# A nanobody against a helical face of a Chloroflexota histidine kinase

One histidine sits at the centre of this site, where both the nanobody's framework and its CDR3 loop meet it. The target is a histidine kinase from a Chloroflexota bacterium, possibly just one domain. Nothing here has been assayed: structures and binding effects alike are computed predictions.

Target sequence: MTDTAEHRAMADTAEQLRRLKNTIMGASHRLSLLSRSPELARESDTLRQIAMELQSNVEQLERLLASVRRGR

Starting nanobody: EVQLVESGGGLVQPGGSLRLSCAASGFTFSEYDMSWVRQAPGKGLEWIGRIKKSGSTEYNPSLKSLVTISRDNSKNTLYLQMNSLRAEDTATYYCARVQSDDGDIDYWGQGTTVTVSS

Computed backbone of the complex, before any changes:
């Protein structure tokens, strides 16, 4: 049986992971917007590639969060 | 805690229309700009548009003729109406809360999937 302090600590940690996932997803979104900027037209392919890599990491974090919640 | 829950996705034929909904809770919905963003399989995130707390809208120019964003503050609900759907509109559609004037997003829904196929 998990005591109250351990239960609260796990919930706080899962919330930190969720916030990091949202932050990375927001960064991916911002890079996608920048990739359509006329000022960065030469860099557009690179920006899209970085945004896609970040979105792949978001998907990995989503699986990790699901695993963490289930392991309880 | 902030929650955004999208619904209304599914299978639709080319040329069809679909309205997606996003139920918001855990915050004062009427005080926030809201946005729709989509991700096609194997692609990055594509911004669809934003609706401001005032009710005014702005759209991705390549999608402007196909989509309409609206909100009902009395129901804490954001909507996306999509028309003349094509296969390339197949994607997961996310509801998003806008944090700042720069358009940064601090909360994302889980997404609802739209598949356009004959």
């Amino acid at each position: 049986m998990t005591d109250t302090a351990e239960h609260r600590a796990m919930a706080d940690t899962a919330e930190q992971l969720r916030r990091l996932k949202n932050t990375i997803m927001g960064a991916s979104h911002r890079l996608s917007l920048l990739s359509r900027s006329p000022e960065l037209a030469r860099e557009s392919d690179t920006l899209r590639q970085i945004a896609m890599e970040l979105q792949s990491n978001v998907e990995q974090l989503e699986r990790l969060l699901a695993s963490v919640r289930r392991g309880r | 805690e902030v929650q955004l829950v999208e619904s209304g996705g599914g299978l639709v034929q080319p040329g069809g229309s679909l309205r997606l909904s996003c139920a918001a809770s855990g915050f004062t919905f009427s005080e926030y700009d809201m946005s729709w963003v989509r991700q096609a399989p194997g692609k990055g995130l594509e911004w669809i548009g934003r609706i401001k707390k005032s009710g005014s809208t702005e759209y991705n120019p390549s999608l402007k003729s196909l989509v309409t964003i609206s909100r009902d503050n009395s129901k804490n609900t954001l909507y996306l109406q999509m028309n003349s759907l094509r296969a390339e509109d197949t994607a997961t559609y996310y509801c998003a809360r806008v944090q700042s004037d720069d358009g940064d997003i601090d909360y994302w829904g889980q997404g609802t999937t739209v598949t356009v196929s004959s």

Numbering runs sequentially along each chain, not by an antibody scheme, and every mutation is in the binder.

Initially, binder residues Leu45, Trp47, Ile105 and Trp108 surround that histidine, His29. Binder Tyr94 rests on target Met25, Gln39 hydrogen-bonds to target Gln55, and CDR3 reaches target Arg18 and Arg30.

## CDR3 between the target's Arg18 and Arg30

The first design mutates glycine 103, which grazes target His29 and Arg30, to aspartate. The predicted verdict is inconsequential, and glycine stays. Asp103 finds no steady partner, and binder Asp102 loses its backbone hydrogen bond to Arg30.

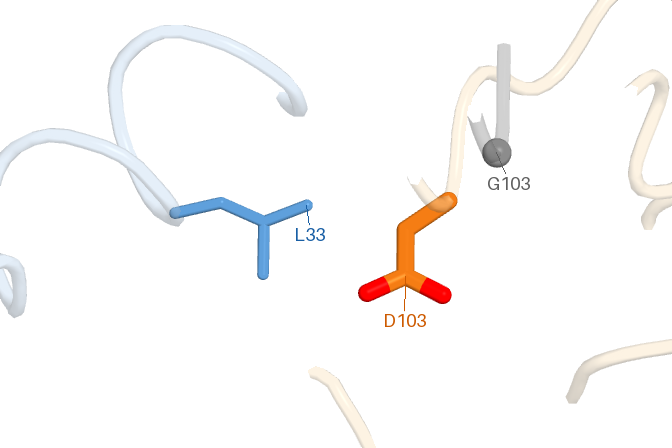
Glycine 103 to aspartate near target Leu33, with the old residue gray, the new orange and the target's residues blue. Only one of the repeated predictions is pictured each time, with dashes for its possible hydrogen bonds; only those that persist from model to model count as bonds in the text.

Tyrosine 107, which lies against target Arg18, becomes valine. This is likely an improvement and becomes the best design so far. Val107 only brushes target Asn22, but binder Glu1 gains a salt bridge to Arg18, and the Trp108 backbone hydrogen-bonds to Asn22. Removing the bulky ring may let these neighbours approach.

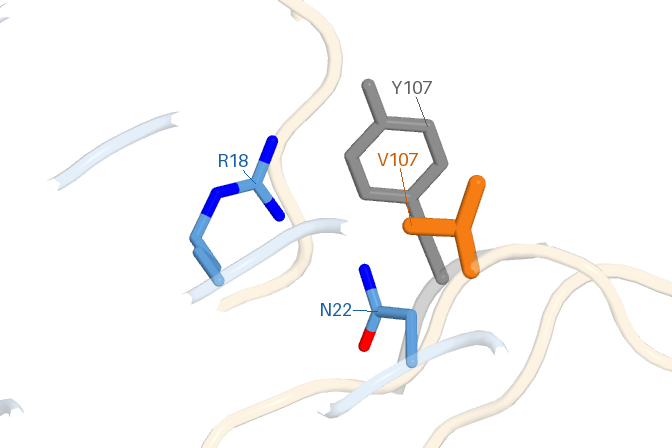
Tyrosine 107 to valine, with target Arg18 and Asn22.

Aspartate 104, salt-bridged to target Arg30, becomes glutamate. As a result, predicted affinity is lost, and aspartate stays. Glu104 holds no lasting contact and the Glu1 bridge disappears, although binder Tyr94 gains a hydrogen bond to target Gln55. The extra carbon probably misplaces the charge.

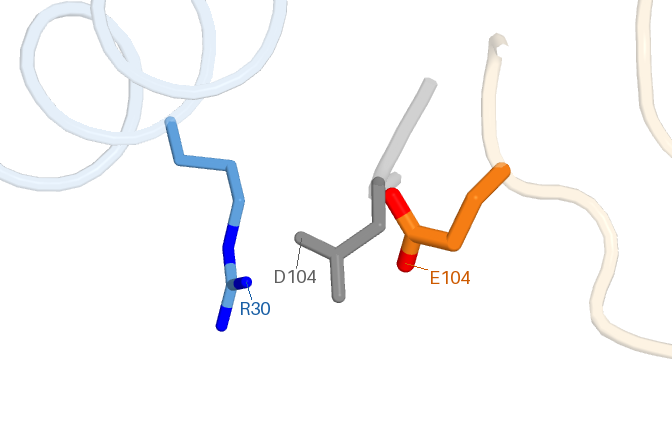
Aspartate 104 to glutamate, with target Arg30.

Another design changes the same bridging aspartate 104 to glutamine. The computed verdict is detrimental. Gln104 lies against target Arg30 and hydrogen-bonds to it, while the binder's Trp108 backbone bonds to target Lys21. A neutral amide apparently cannot replace a short, charged side chain.

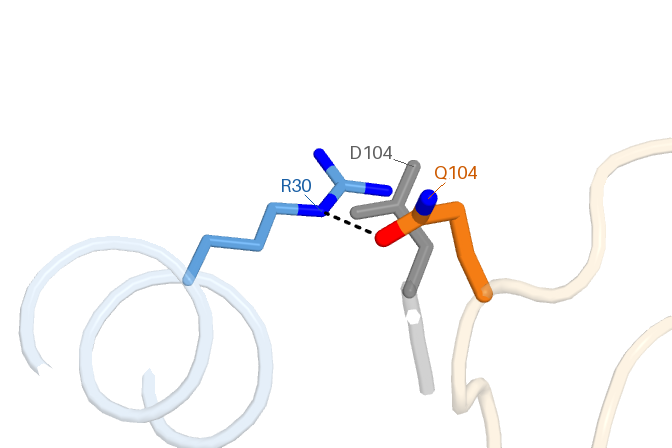
Aspartate 104 to glutamine, with target Arg30.

## CDR3 along the target's Asn22, Thr23 and His29

Aspartate 106, in faint contact with target Asn22, becomes arginine. This is likely a setback and is dropped. Arg106 sits near target Arg30, where the positive charges presumably repel.

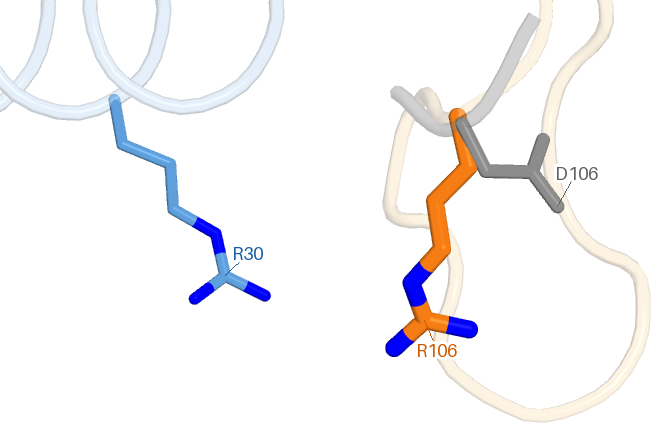
Aspartate 106 to arginine, with target Arg30.

Isoleucine 105, which rests against target His29, becomes glutamine. Modelled affinity falls as a result, so isoleucine stays. Gln105 hydrogen-bonds to His29, and the binder's Trp108 backbone to target Lys21, but these bonds may not repay the cost of stripping water from a polar side chain.

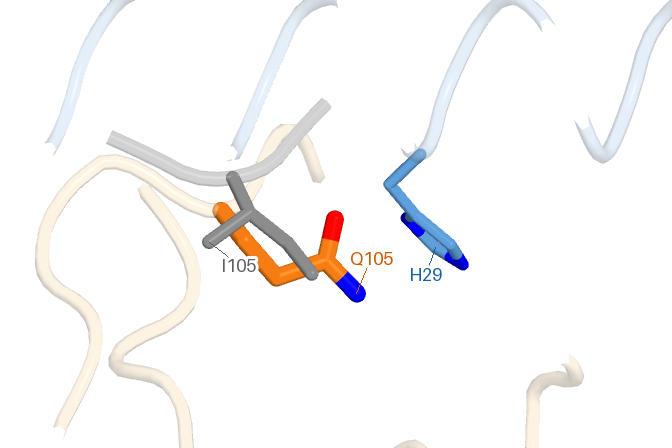
Isoleucine 105 to glutamine, with target His29.

Valine 107, just brushing target Asn22, becomes threonine. The variant is predicted to be inconsequential, and valine remains. Thr107 skims target Arg18 and Asn22, suggesting that small size matters more here than polarity.

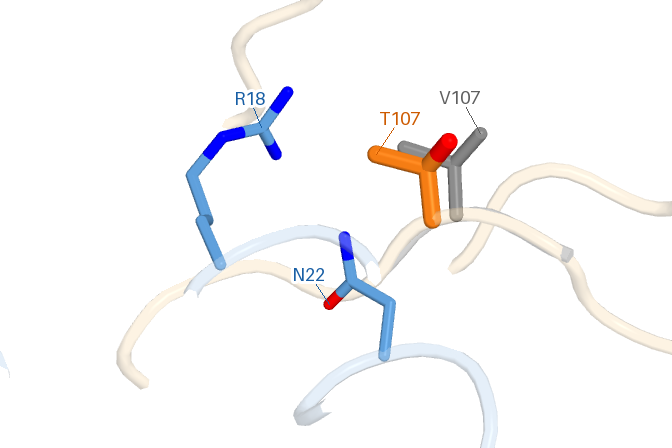
Valine 107 to threonine, with target Arg18 and Asn22.

The next design changes aspartate 106, with its glancing contact to target Asn22, to leucine. It is likely an improvement and is carried forward with Val107. Leu106 settles against target Thr23, plausibly covering its methyl group. Binder Trp108 now hydrogen-bonds to the backbone of Asn22 instead of using its own backbone, and the Glu1 salt bridge is lost.

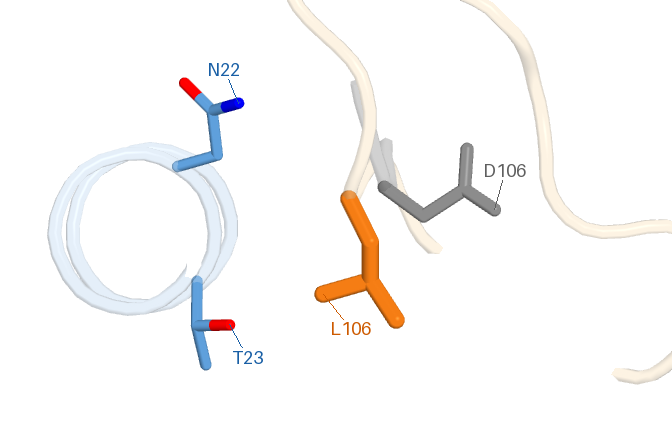
Aspartate 106 to leucine, with target Asn22 and Thr23.

## The first half of CDR3

Aspartate 102, whose backbone hydrogen-bonds to target Arg30, becomes glycine. As a result, predicted affinity is gained, and Gly102 joins the best design so far. The bond persists, binder Asp104 now nestles against target Gly26 and Arg30, and the binder's Leu45 backbone regains a starting hydrogen bond to target Ser32. Glycine's flexibility may let the loop sit closer to the helix.

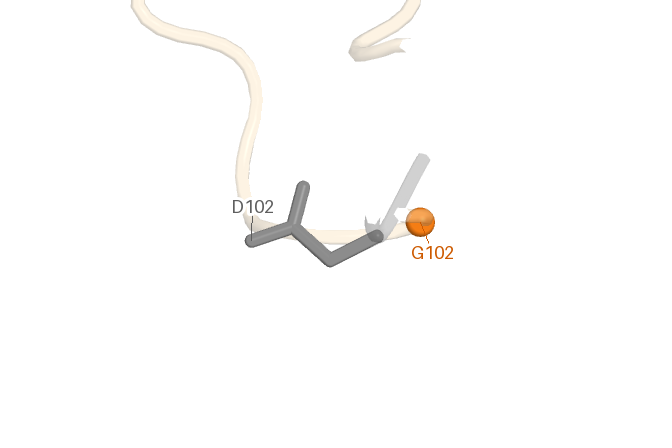
Aspartate 102 to glycine, with no target residue close enough to draw.

Glutamine 99, which has no stable contact with the target, becomes serine. The modelled verdict is detrimental, and glutamine stays. Ser99 also lacks a partner, yet binder Asp104 loses its close fit to target Gly26 and Arg30 while Ile105 leans onto target His29. Gln99 may help shape the loop.

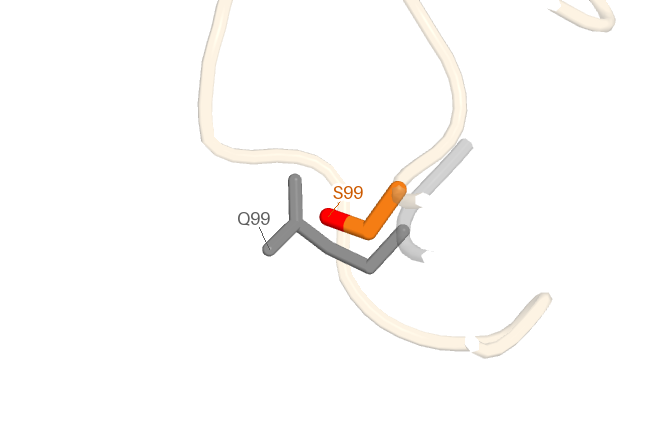
Glutamine 99 to serine, with no target residue close enough to draw.

## The CDR3 side chains facing the target's Thr23 and His29

Leucine 106, seated against target Thr23, reverts to aspartate. This is likely a major setback. The nanobody can no longer be placed reliably on the target, so there are no contacts to interpret.

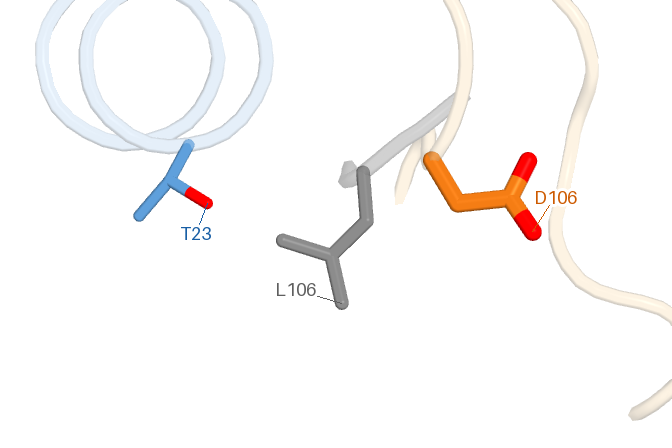
Leucine 106 to aspartate, with target Thr23.

Isoleucine 105, by now only skimming target Asn22, Gly26 and His29, becomes aspartate. Expected affinity drops sharply as a result. Again no dependable binding arrangement emerges, so a penalty for burying charge is only a guess.

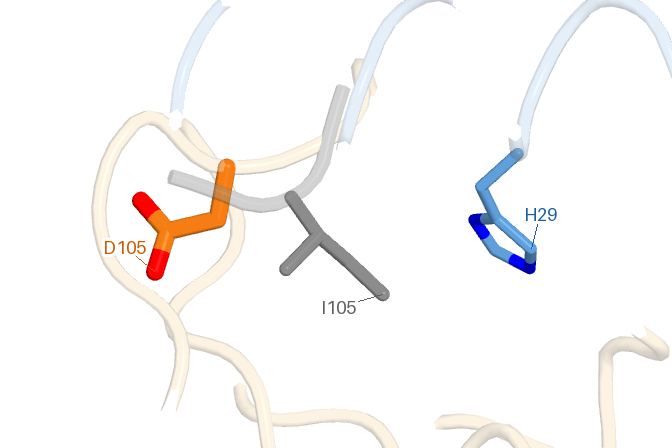
Isoleucine 105 to aspartate, with target His29.

The same lightly engaged isoleucine 105 next becomes leucine. The predicted verdict is strongly detrimental. Leu105 presses on target His29, but binder Asp104 loses its fit against target Gly26 and Arg30, and Leu45 its bond to target Ser32. Moving the side chain's branch point may be enough to unseat the loop.

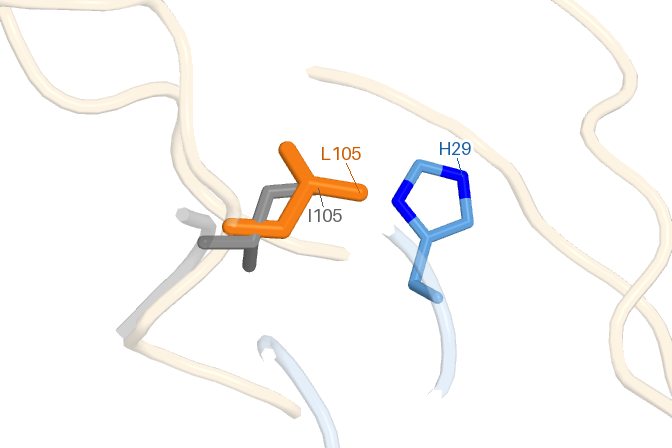
Isoleucine 105 to leucine, with target His29.

Leucine 106, the partner of target Thr23, becomes asparagine. This is likely a large setback, leaving the best design so far unchanged. Asn106 merely grazes target Asn22. Since the two side chains are similar in size, leucine's nonpolar surface seems to be what counts.

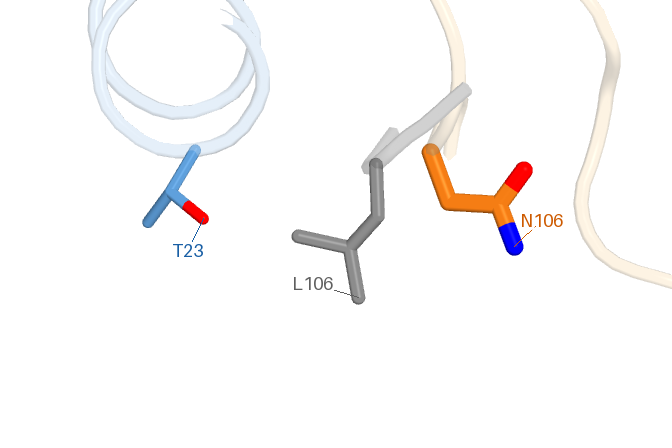
Leucine 106 to asparagine, with target Thr23.

## The CDR3 backbone beside the target's Arg30

Glycine 102, bonded through its backbone to target Arg30, becomes tryptophan. As a result, much predicted affinity is lost. Trp102 keeps the bond and lies against Arg30, but binder Asp104 no longer fits snugly against target Gly26 and Arg30. The ring may crowd out a more useful contact.

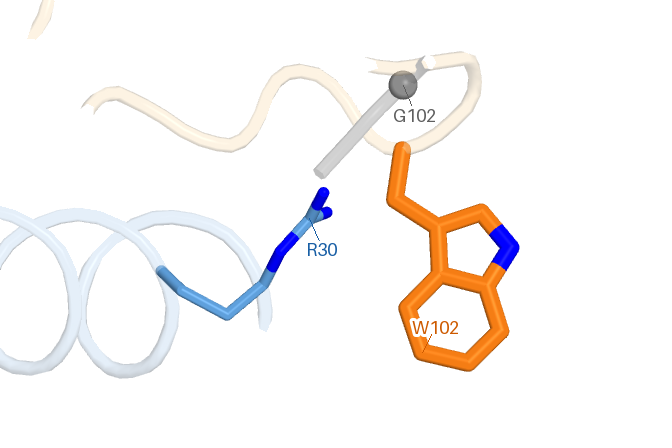
Glycine 102 to tryptophan, with target Arg30.

Another design changes glycine 102, with that same backbone bond, to serine. The computed verdict is detrimental. Ser102 hardly reaches target Arg30, binder Asp104 loses its snug fit, and Ile105 shifts onto target His29. Even a small side chain appears to alter the loop.

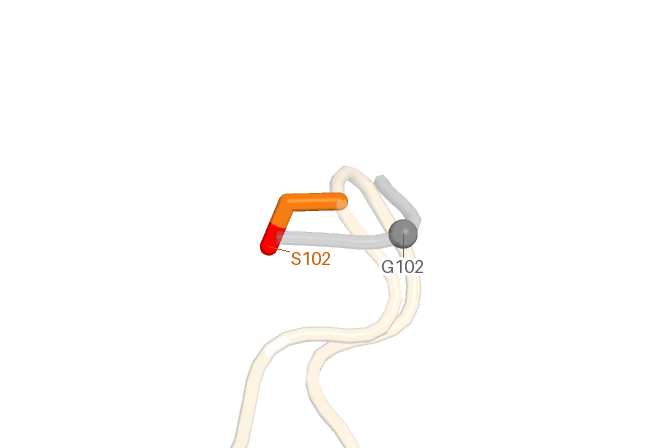
Glycine 102 to serine, with no target residue close enough to draw.

Glycine 102, still the backbone partner of target Arg30, then becomes leucine. This is likely a setback, and glycine stays. Leu102 only brushes Arg30, and binder Asp104 and Ile105 respond as they do to serine. The shared pattern suggests a need for glycine's backbone freedom.

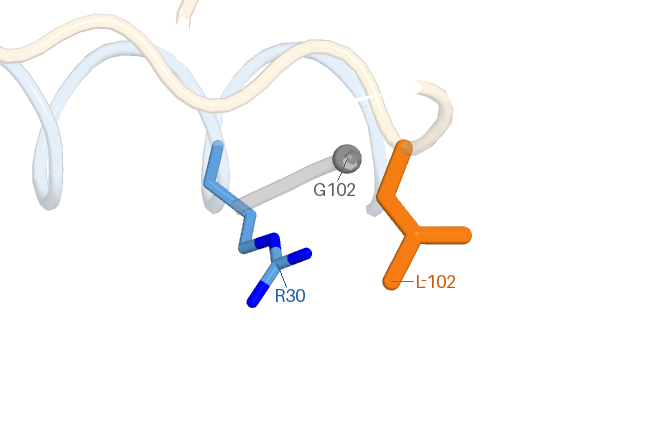
Glycine 102 to leucine, with target Arg30.

## The whole interface

The best design overall carries tyrosine 107 to valine, aspartate 106 to leucine and aspartate 102 to glycine. It is predicted to bind far better than the start, with a confidently modelled interface.

Final nanobody: EVQLVESGGGLVQPGGSLRLSCAASGFTFSEYDMSWVRQAPGKGLEWIGRIKKSGSTEYNPSLKSLVTISRDNSKNTLYLQMNSLRAEDTATYYCARVQSDGGDILVWGQGTTVTVSS

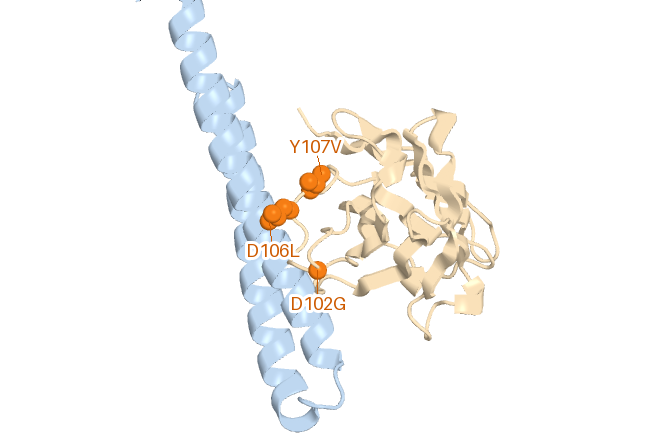
The final complex, with the target pale blue, the binder pale orange and side chains that differ from the start as orange spheres.

The predictions favor a binder that covers target Met25 and His29 with nonpolar and aromatic side chains, here Val37, Leu45, Trp47, Tyr94 and Trp108, while Gln39 hydrogen-bonds to target Gln55 and Glu59. Binder Glu1 again bridges to target Arg18, though near the like-charged target Glu15. These framework positions are never mutated, so their roles rest on modelled contacts alone.

In CDR3, the predictions favor a short acid at 104 for target Arg30, a nonpolar leucine at 106 for target Thr23, and glycine at 102. They prefer isoleucine at 105, glutamine over serine at 99, and a small residue such as valine or threonine at 107. They disfavor every side chain tried at 102, a longer residue at 104, polar or charged residues at 105 and 106, and even leucine at 105. A new contact at the mutated position is a poor guide on its own, since several designs gain one and are still predicted to bind less well.